Mutating a minibinder against a bacterial peptidase C39 domain

The starting design is a 63-residue minibinder that rests its first helix, two strands and neighbouring loops against a bacterial peptidase C39 domain-containing protein.

Target sequence: MLLNKVPFYPQEDYQCGPASLAGVMNYWGVDIKPEDIAKEIYSSSARGTLDIDMLIYANKKGFHARQYAGNWEDLKTKIDGGYPLIVLVDYGFFVYRADHFMVVVGYNEDGVTVNSGKTGHAFIEKEKFLRSWGKANYWTLFIKK

Starting design: MRYALRLVRPDGTPVPDADIVLSPERFARYRAVLREQGADPDDPASWARIALAEGFRVELVEV

Predicted starting complex, target first:
Amino acid sequence: MLLNKVPFYPQEDYQCGPASLAGVMNYWGVDIKPEDIAKEIYSSSARGTLDIDMLIYANKKGFHARQYAGNWEDLKTKIDGGYPLIVLVDYGFFVYRADHFMVVVGYNEDGVTVNSGKTGHAFIEKEKFLRSWGKANYWTLFIKK
Amino acid sequence: MRYALRLVRPDGTPVPDADIVLSPERFARYRAVLREQGADPDDPASWARIALAEGFRVELVEV
């Protein structure tokens, strides 16, 4: 299942949070650029975007937004329903965290298709995805109009 | 584990289903951000100012 209408915004000078929000908001018909989002919610203190700011921003723009701990069955249900998901993954090791926001736009039996960093429609194998998502407590942001 | 961030509308009503339940790791991260901002994370009023986005208030609530 692939939601091919979710735009991909490469992570240039903008953090992965604003790029992920822009992709989902444009999918739902709100024309907004990642740089405009980053001006409001990029935090130097957090060295990135706080998840509370992503939630506030979505609500401010008139979306229904819900943050929760997801799972594989929920992800499949949401994508099948036409709902892309913003997820947080942790690519770190030991005591180091390497948190990263990305947009899940598709899945199959073998993994997920994501818009992430500088790569649109990147494929991540299911075991690798679930491991990195699990390190972030399966952090998921659902946004709909 | 014991706390969530609650999103509150300007009229004082909570946004439904918008609480962020804080794992111990997320709670520690938010406390570190408050300290970097020069705020006291043990003062509940500090949490109202954690977010950069405007238009809503944030409350630290026990869950």

Structures and outcomes here are all computed predictions, not laboratory measurements.

The binder's Leu5, Leu7, Ile20, Phe56 and Val58 cover a nonpolar patch on a target helix, formed by Ile52, Leu55 and Ile56. From the binder's first helix, Arg26 and Tyr30 reach the target's Asp51. Every mutation is in the binder, and each design is made from, and compared with, the best design so far.

Does L5K/Y30H/E54R improve binding? Prediction: No, binding declines sharply. The model cannot place this design reliably. Leu5 originally touches the target's Ile52, Tyr30 hydrogen-bonds to its Asp51 and Ile52 backbone, and Glu54 is peripheral. A charge beside Ile52 or a shorter ring at position 30 could each be costly.

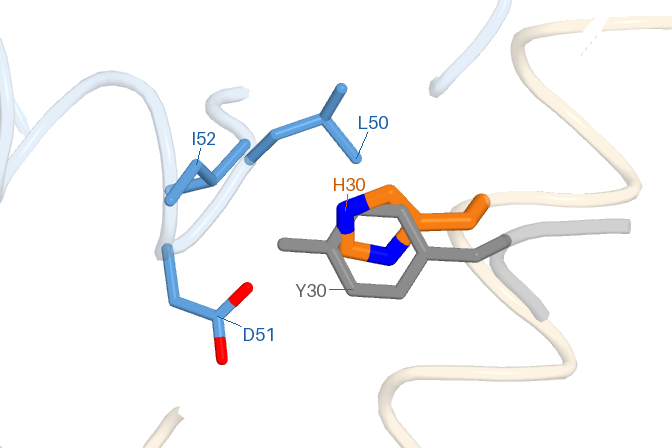
Y30H overlaid on the earlier pose, with the old side chain gray, the new one orange and target Leu50, Asp51 and Ile52 blue. Dashes in these pictures mark polar contacts in a single prediction; the text counts only contacts that most of the models share.

Would I regret ordering A51K/F56Y? Prediction: Probably; binding gets much worse. In the starting design, Ala51 only grazes the target helix, while Phe56 lies against its Ile56, Asn59 and Lys60. No dependable pose emerges, and the old contacts do not explain why.

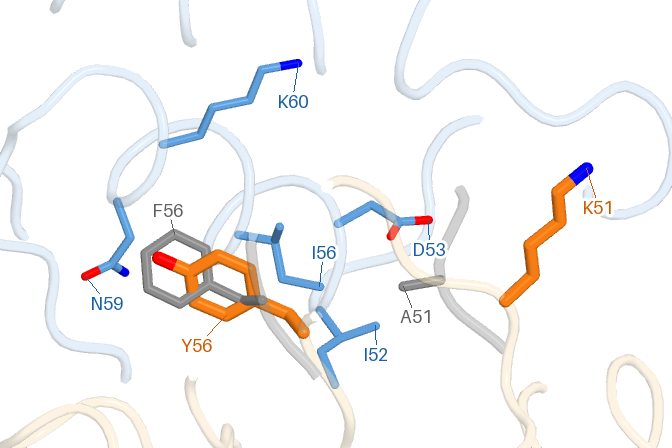
A51K/F56Y near target Ile52, Asp53, Ile56, Asn59 and Lys60.

How does L5W/R29K stack up against the best design so far? Prediction: Far behind it. Its placement is uncertain. Tryptophan may be too bulky beside the target's Ile52, or lysine may fail to reproduce Arg29's hydrogen bond to the backbone of target Ala46.

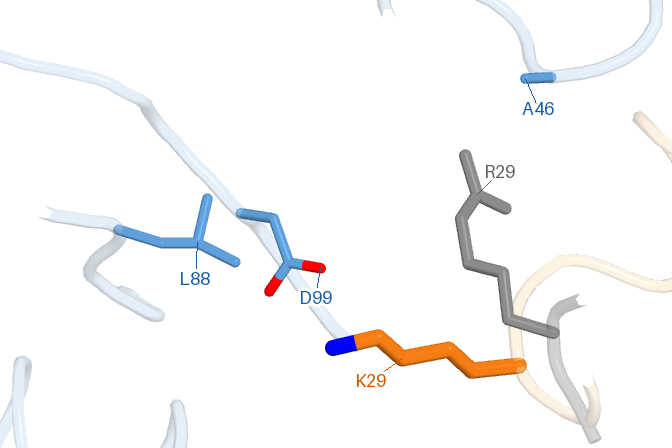
R29K overlaid on the earlier pose, near target Ala46, Leu88 and Asp99.

Should R26Y/Q37H/E54D go into affinity maturation? Prediction: No; it seems to undermine binding severely. No trustworthy complex results. The binder's Gln37 and Glu54 make only glancing contacts, so suspicion falls on Arg26, whose salt bridges to the target's Asp51 and Asp99 an uncharged tyrosine cannot replace.

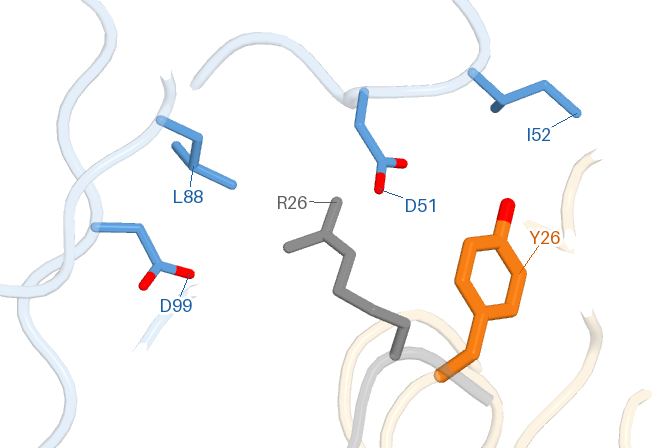
R26Y near target Asp51, Ile52, Leu88 and Asp99.

What is the verdict on A53V/F56Y? Prediction: Neutral. Valine adds contact with the target's Lys60 but loses alanine's backbone hydrogen bond to target Asp53. Tyr56 keeps phenylalanine's packing and hydrogen-bonds to the target's Asn59 and Lys60 backbone. The extra bonds bring no net gain, and the starting design stays.

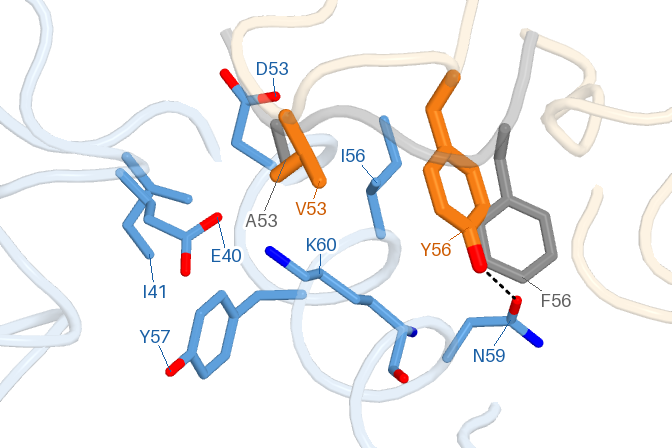
A53V/F56Y near target Asp53, Ile56, Asn59 and Lys60.

Is D19E/G55E/F56Y a stronger or weaker binder? Prediction: Stronger. Where glycine made no lasting contact, Glu55 forms a salt bridge with the target's Lys60, a plausible source of the gain. Glu19 remains marginal, Tyr56 keeps the ring's packing, and the binder's Ala53 loses its backbone hydrogen bond. All three mutations carry forward.

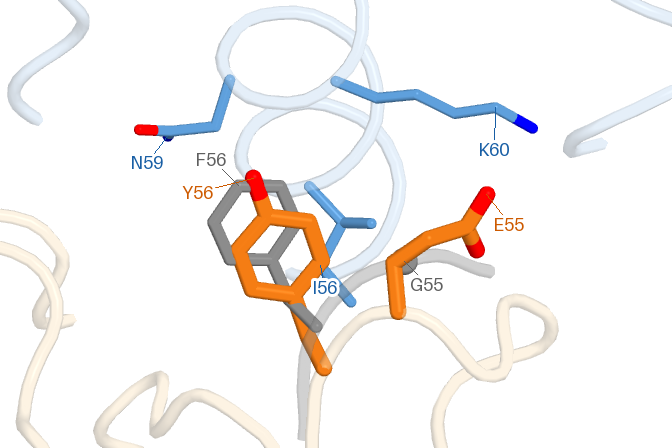
G55E and F56Y near target Ile56, Asn59 and Lys60.

Does R29Y/Y30R improve on the best design so far? Prediction: No, binding falls steeply. The model finds no convincing fit. The swap removes both the arginine that bonds to the target's Ala46 backbone and the ring that lies across its Leu50, Asp51 and Ile52. These residues' exact placement probably matters.

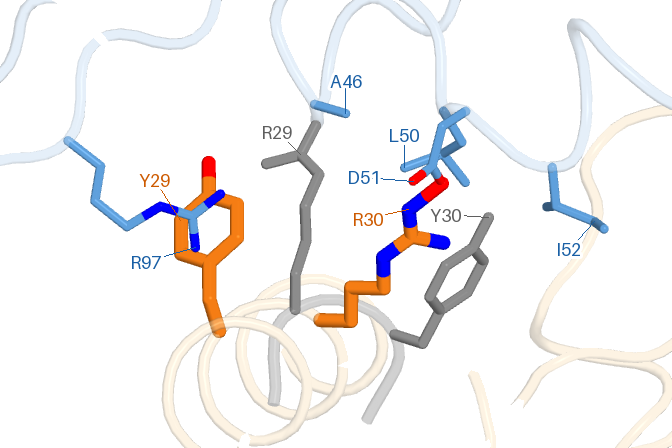
R29Y/Y30R near target Ala46, Leu50, Asp51, Ile52 and Arg97.

Would I regret ordering V15Q/Y56F? Prediction: Not really; binding is about unchanged. Gln15 hydrogen-bonds to the target's Asn59, which valine only brushed. Phe56 retains Asn59 but loses tyrosine's contacts with target Ile56 and Lys60. Gain and loss may cancel, and neither mutation is kept.

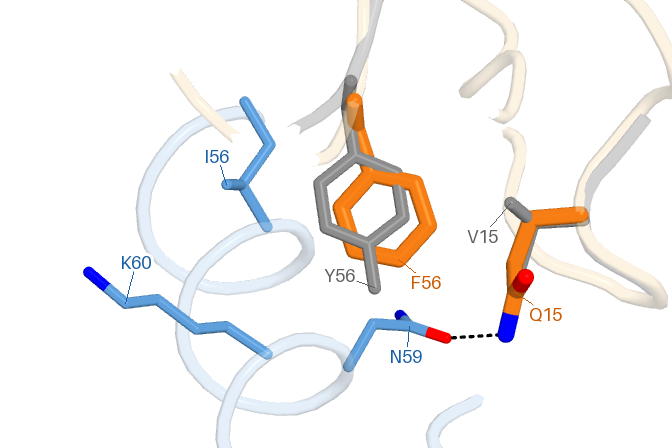
V15Q/Y56F near target Ile56, Asn59 and Lys60.

How does E25Y/Y30F stack up against the best design so far? Prediction: Far behind it. The pose becomes unreliable. Phenylalanine keeps Tyr30's ring but lacks its hydroxyl, suggesting that the hydrogen bonds around the target's Asp51 matter. However, replacing Glu25, which lies against target Arg97, could also be responsible.

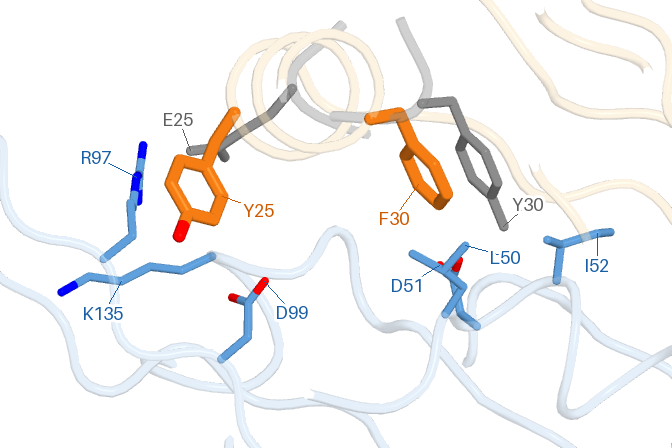
E25Y/Y30F near target Leu50, Asp51, Ile52 and Arg97.

Should A18N/A53I go into affinity maturation? Prediction: No; it seems to weaken binding greatly. The design has no well-defined placement. Asparagine puts a polar group where Ala18 meets the target's nonpolar Leu55. Branched isoleucine might also fit poorly at position 53, although the smaller valine was tolerated there.

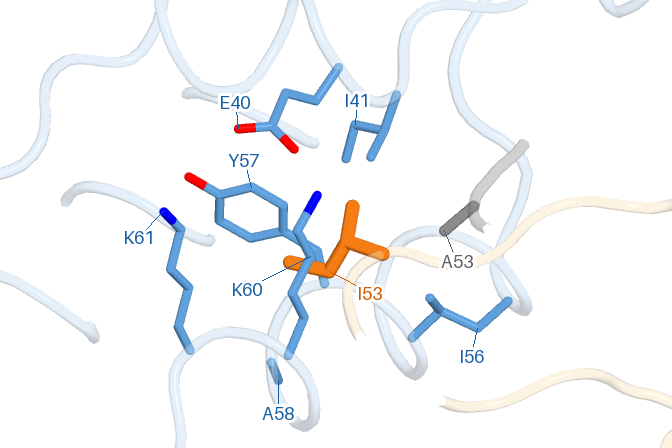
A53I overlaid on the earlier pose, near target Ile41, Ile56, Tyr57 and Lys60.

What is the verdict on Q37K/A53F? Prediction: Beneficial. Whereas Ala53 hardly reached the target's Ile56, Phe53 spreads across its Glu40, Ile41, Asp53, Ile56, Tyr57 and Lys60. A flat ring seems to suit this recess between helices. Lys37 also sits against target Ser45 more fully than glutamine did, so the credit may be shared. Both mutations carry forward.

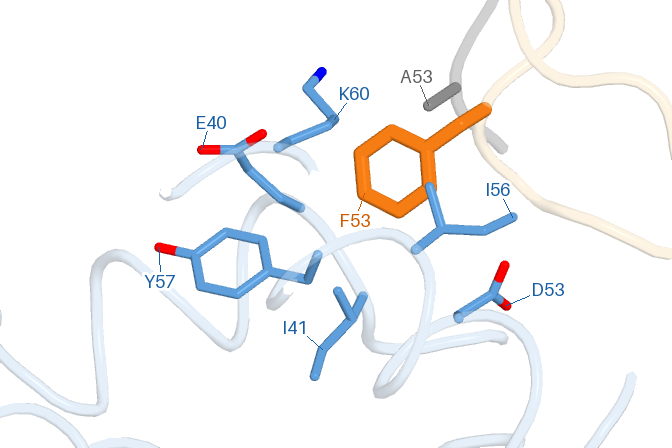
A53F near target Glu40, Ile41, Asp53, Ile56, Tyr57 and Lys60.

Is A51K/E54P a stronger or weaker binder? Prediction: Stronger. Lys51 rests on the target's Ile56, which alanine only skimmed. Pro54, like the glutamate it replaces, has no persistent contact, but may stiffen the loop. Both are kept. A51K fared badly with F56Y in the starting design, so its effect apparently depends on its surroundings.

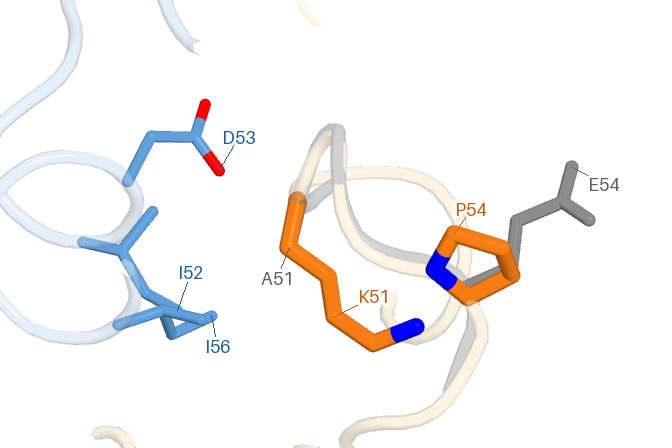
A51K/E54P near target Ile52, Asp53 and Ile56.

Does K37Q/L52P improve binding? Prediction: No, binding drops a long way. The binder shifts to a different pose, with Gln37 bonding to the target's Gln67 instead of lying by Ser45. Pro52 touches target Leu50, giving up leucine's packing on Ile41, Ser43 and Asp53 and its backbone hydrogen bond to Asp53. Proline, which has no backbone NH, is the likelier cause, since earlier designs accommodate Gln37.

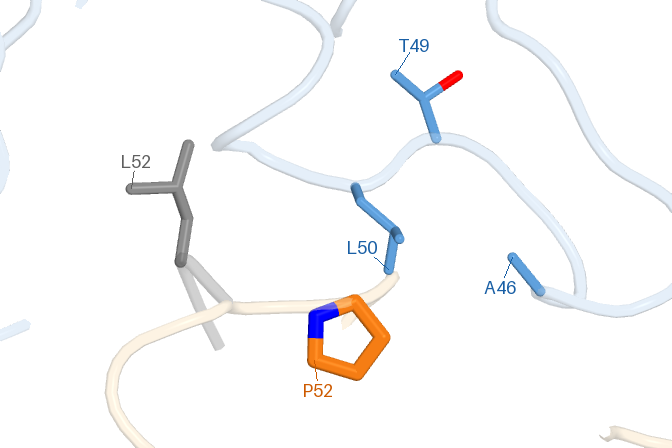
L52P with the old binder overlaid on the new pose, near target Ala46, Thr49 and Leu50.

Would I regret ordering A39L/A48D? Prediction: No, it improves binding. Neither position, one in a loop and one in the binder's second helix, holds contact with the target before or after. The interface contacts therefore leave the gain unexplained. Both mutations carry forward.

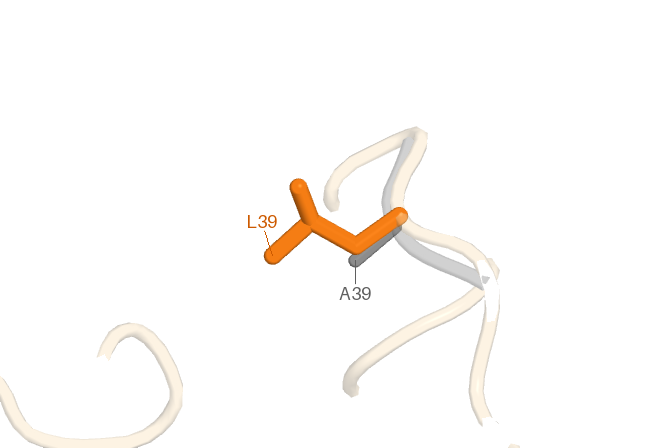
A39L, with no target residue close enough to be drawn.

How does I20M/F53Y stack up against the best design so far? Prediction: Roughly level. Met20 meets the same target residues as isoleucine: Asp51, Ile52, Leu55 and Gln67. Tyr53 gains a hydrogen bond to the target's Glu40 but loses packing on Asp53 and Tyr57, apparently an even trade. Neither mutation is kept.

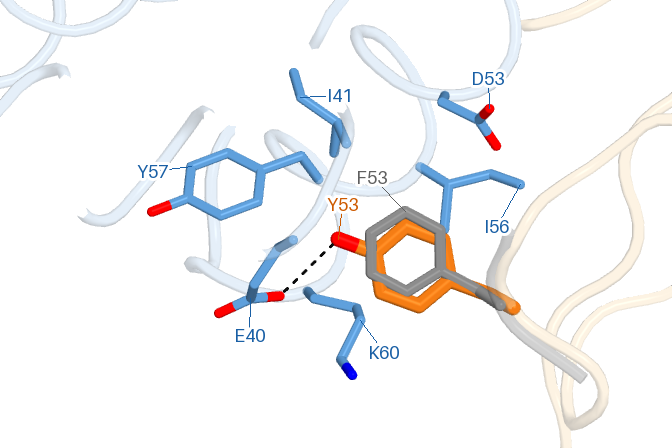
F53Y near target Glu40, Ile41, Asp53, Ile56, Tyr57 and Lys60.

Should R29E/Y30E/V58L go into affinity maturation? Prediction: No; it seems to damage binding badly. Leu58 still touches the target's Ile52, but neither glutamate keeps a lasting contact, and the binder's Val33 loses target Ser45 and Ala46. The hydrogen bonds from Arg29 and Tyr30 are gone, and the target's Asp51 may repel the new negative charges.

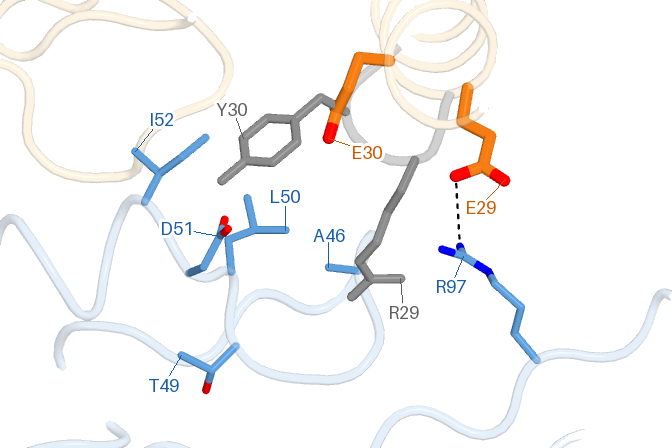
R29E/Y30E near target Ala46, Leu50, Asp51, Ile52 and Arg97.

The best design overall carries D19E/Q37K/A39L/A48D/A51K/A53F/E54P/G55E/F56Y. It has a confidently modelled interface and is predicted to bind far better than the starting design.

Final design: MRYALRLVRPDGTPVPDAEIVLSPERFARYRAVLREKGLDPDDPASWDRIKLFPEYRVELVEV

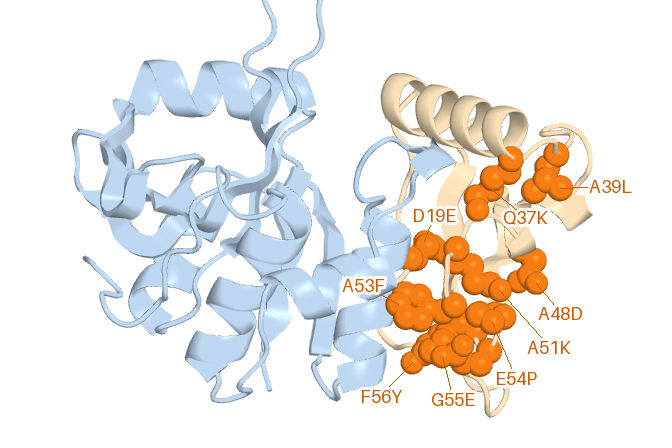
The whole final complex, with the target pale blue, the binder pale orange and side chains that differ from the start as orange spheres.

The predictions favor keeping the binder's Arg26 and Tyr30 against the target's Asp51, and Arg29 against its Ala46 backbone. Every design that replaced one of these fared far worse, though always with other mutations present. They also favor aliphatic side chains at binder positions 5, 7, 20 and 58 over the target's Ile52, Leu55 and Ile56, and leucine at binder position 52, with its backbone bond to target Asp53.

In the nearby binder loop, the favored pattern is an aromatic ring at 53 between the target's Ile41 and Ile56, glutamate at 55 facing its Lys60, and another ring at 56 beside its Asn59. Extra hydrogen bonds do not by themselves ensure a predicted gain. In the binder, the predictions argue against lysine or tryptophan at position 5, proline at 52, and acidic residues at 29 and 30.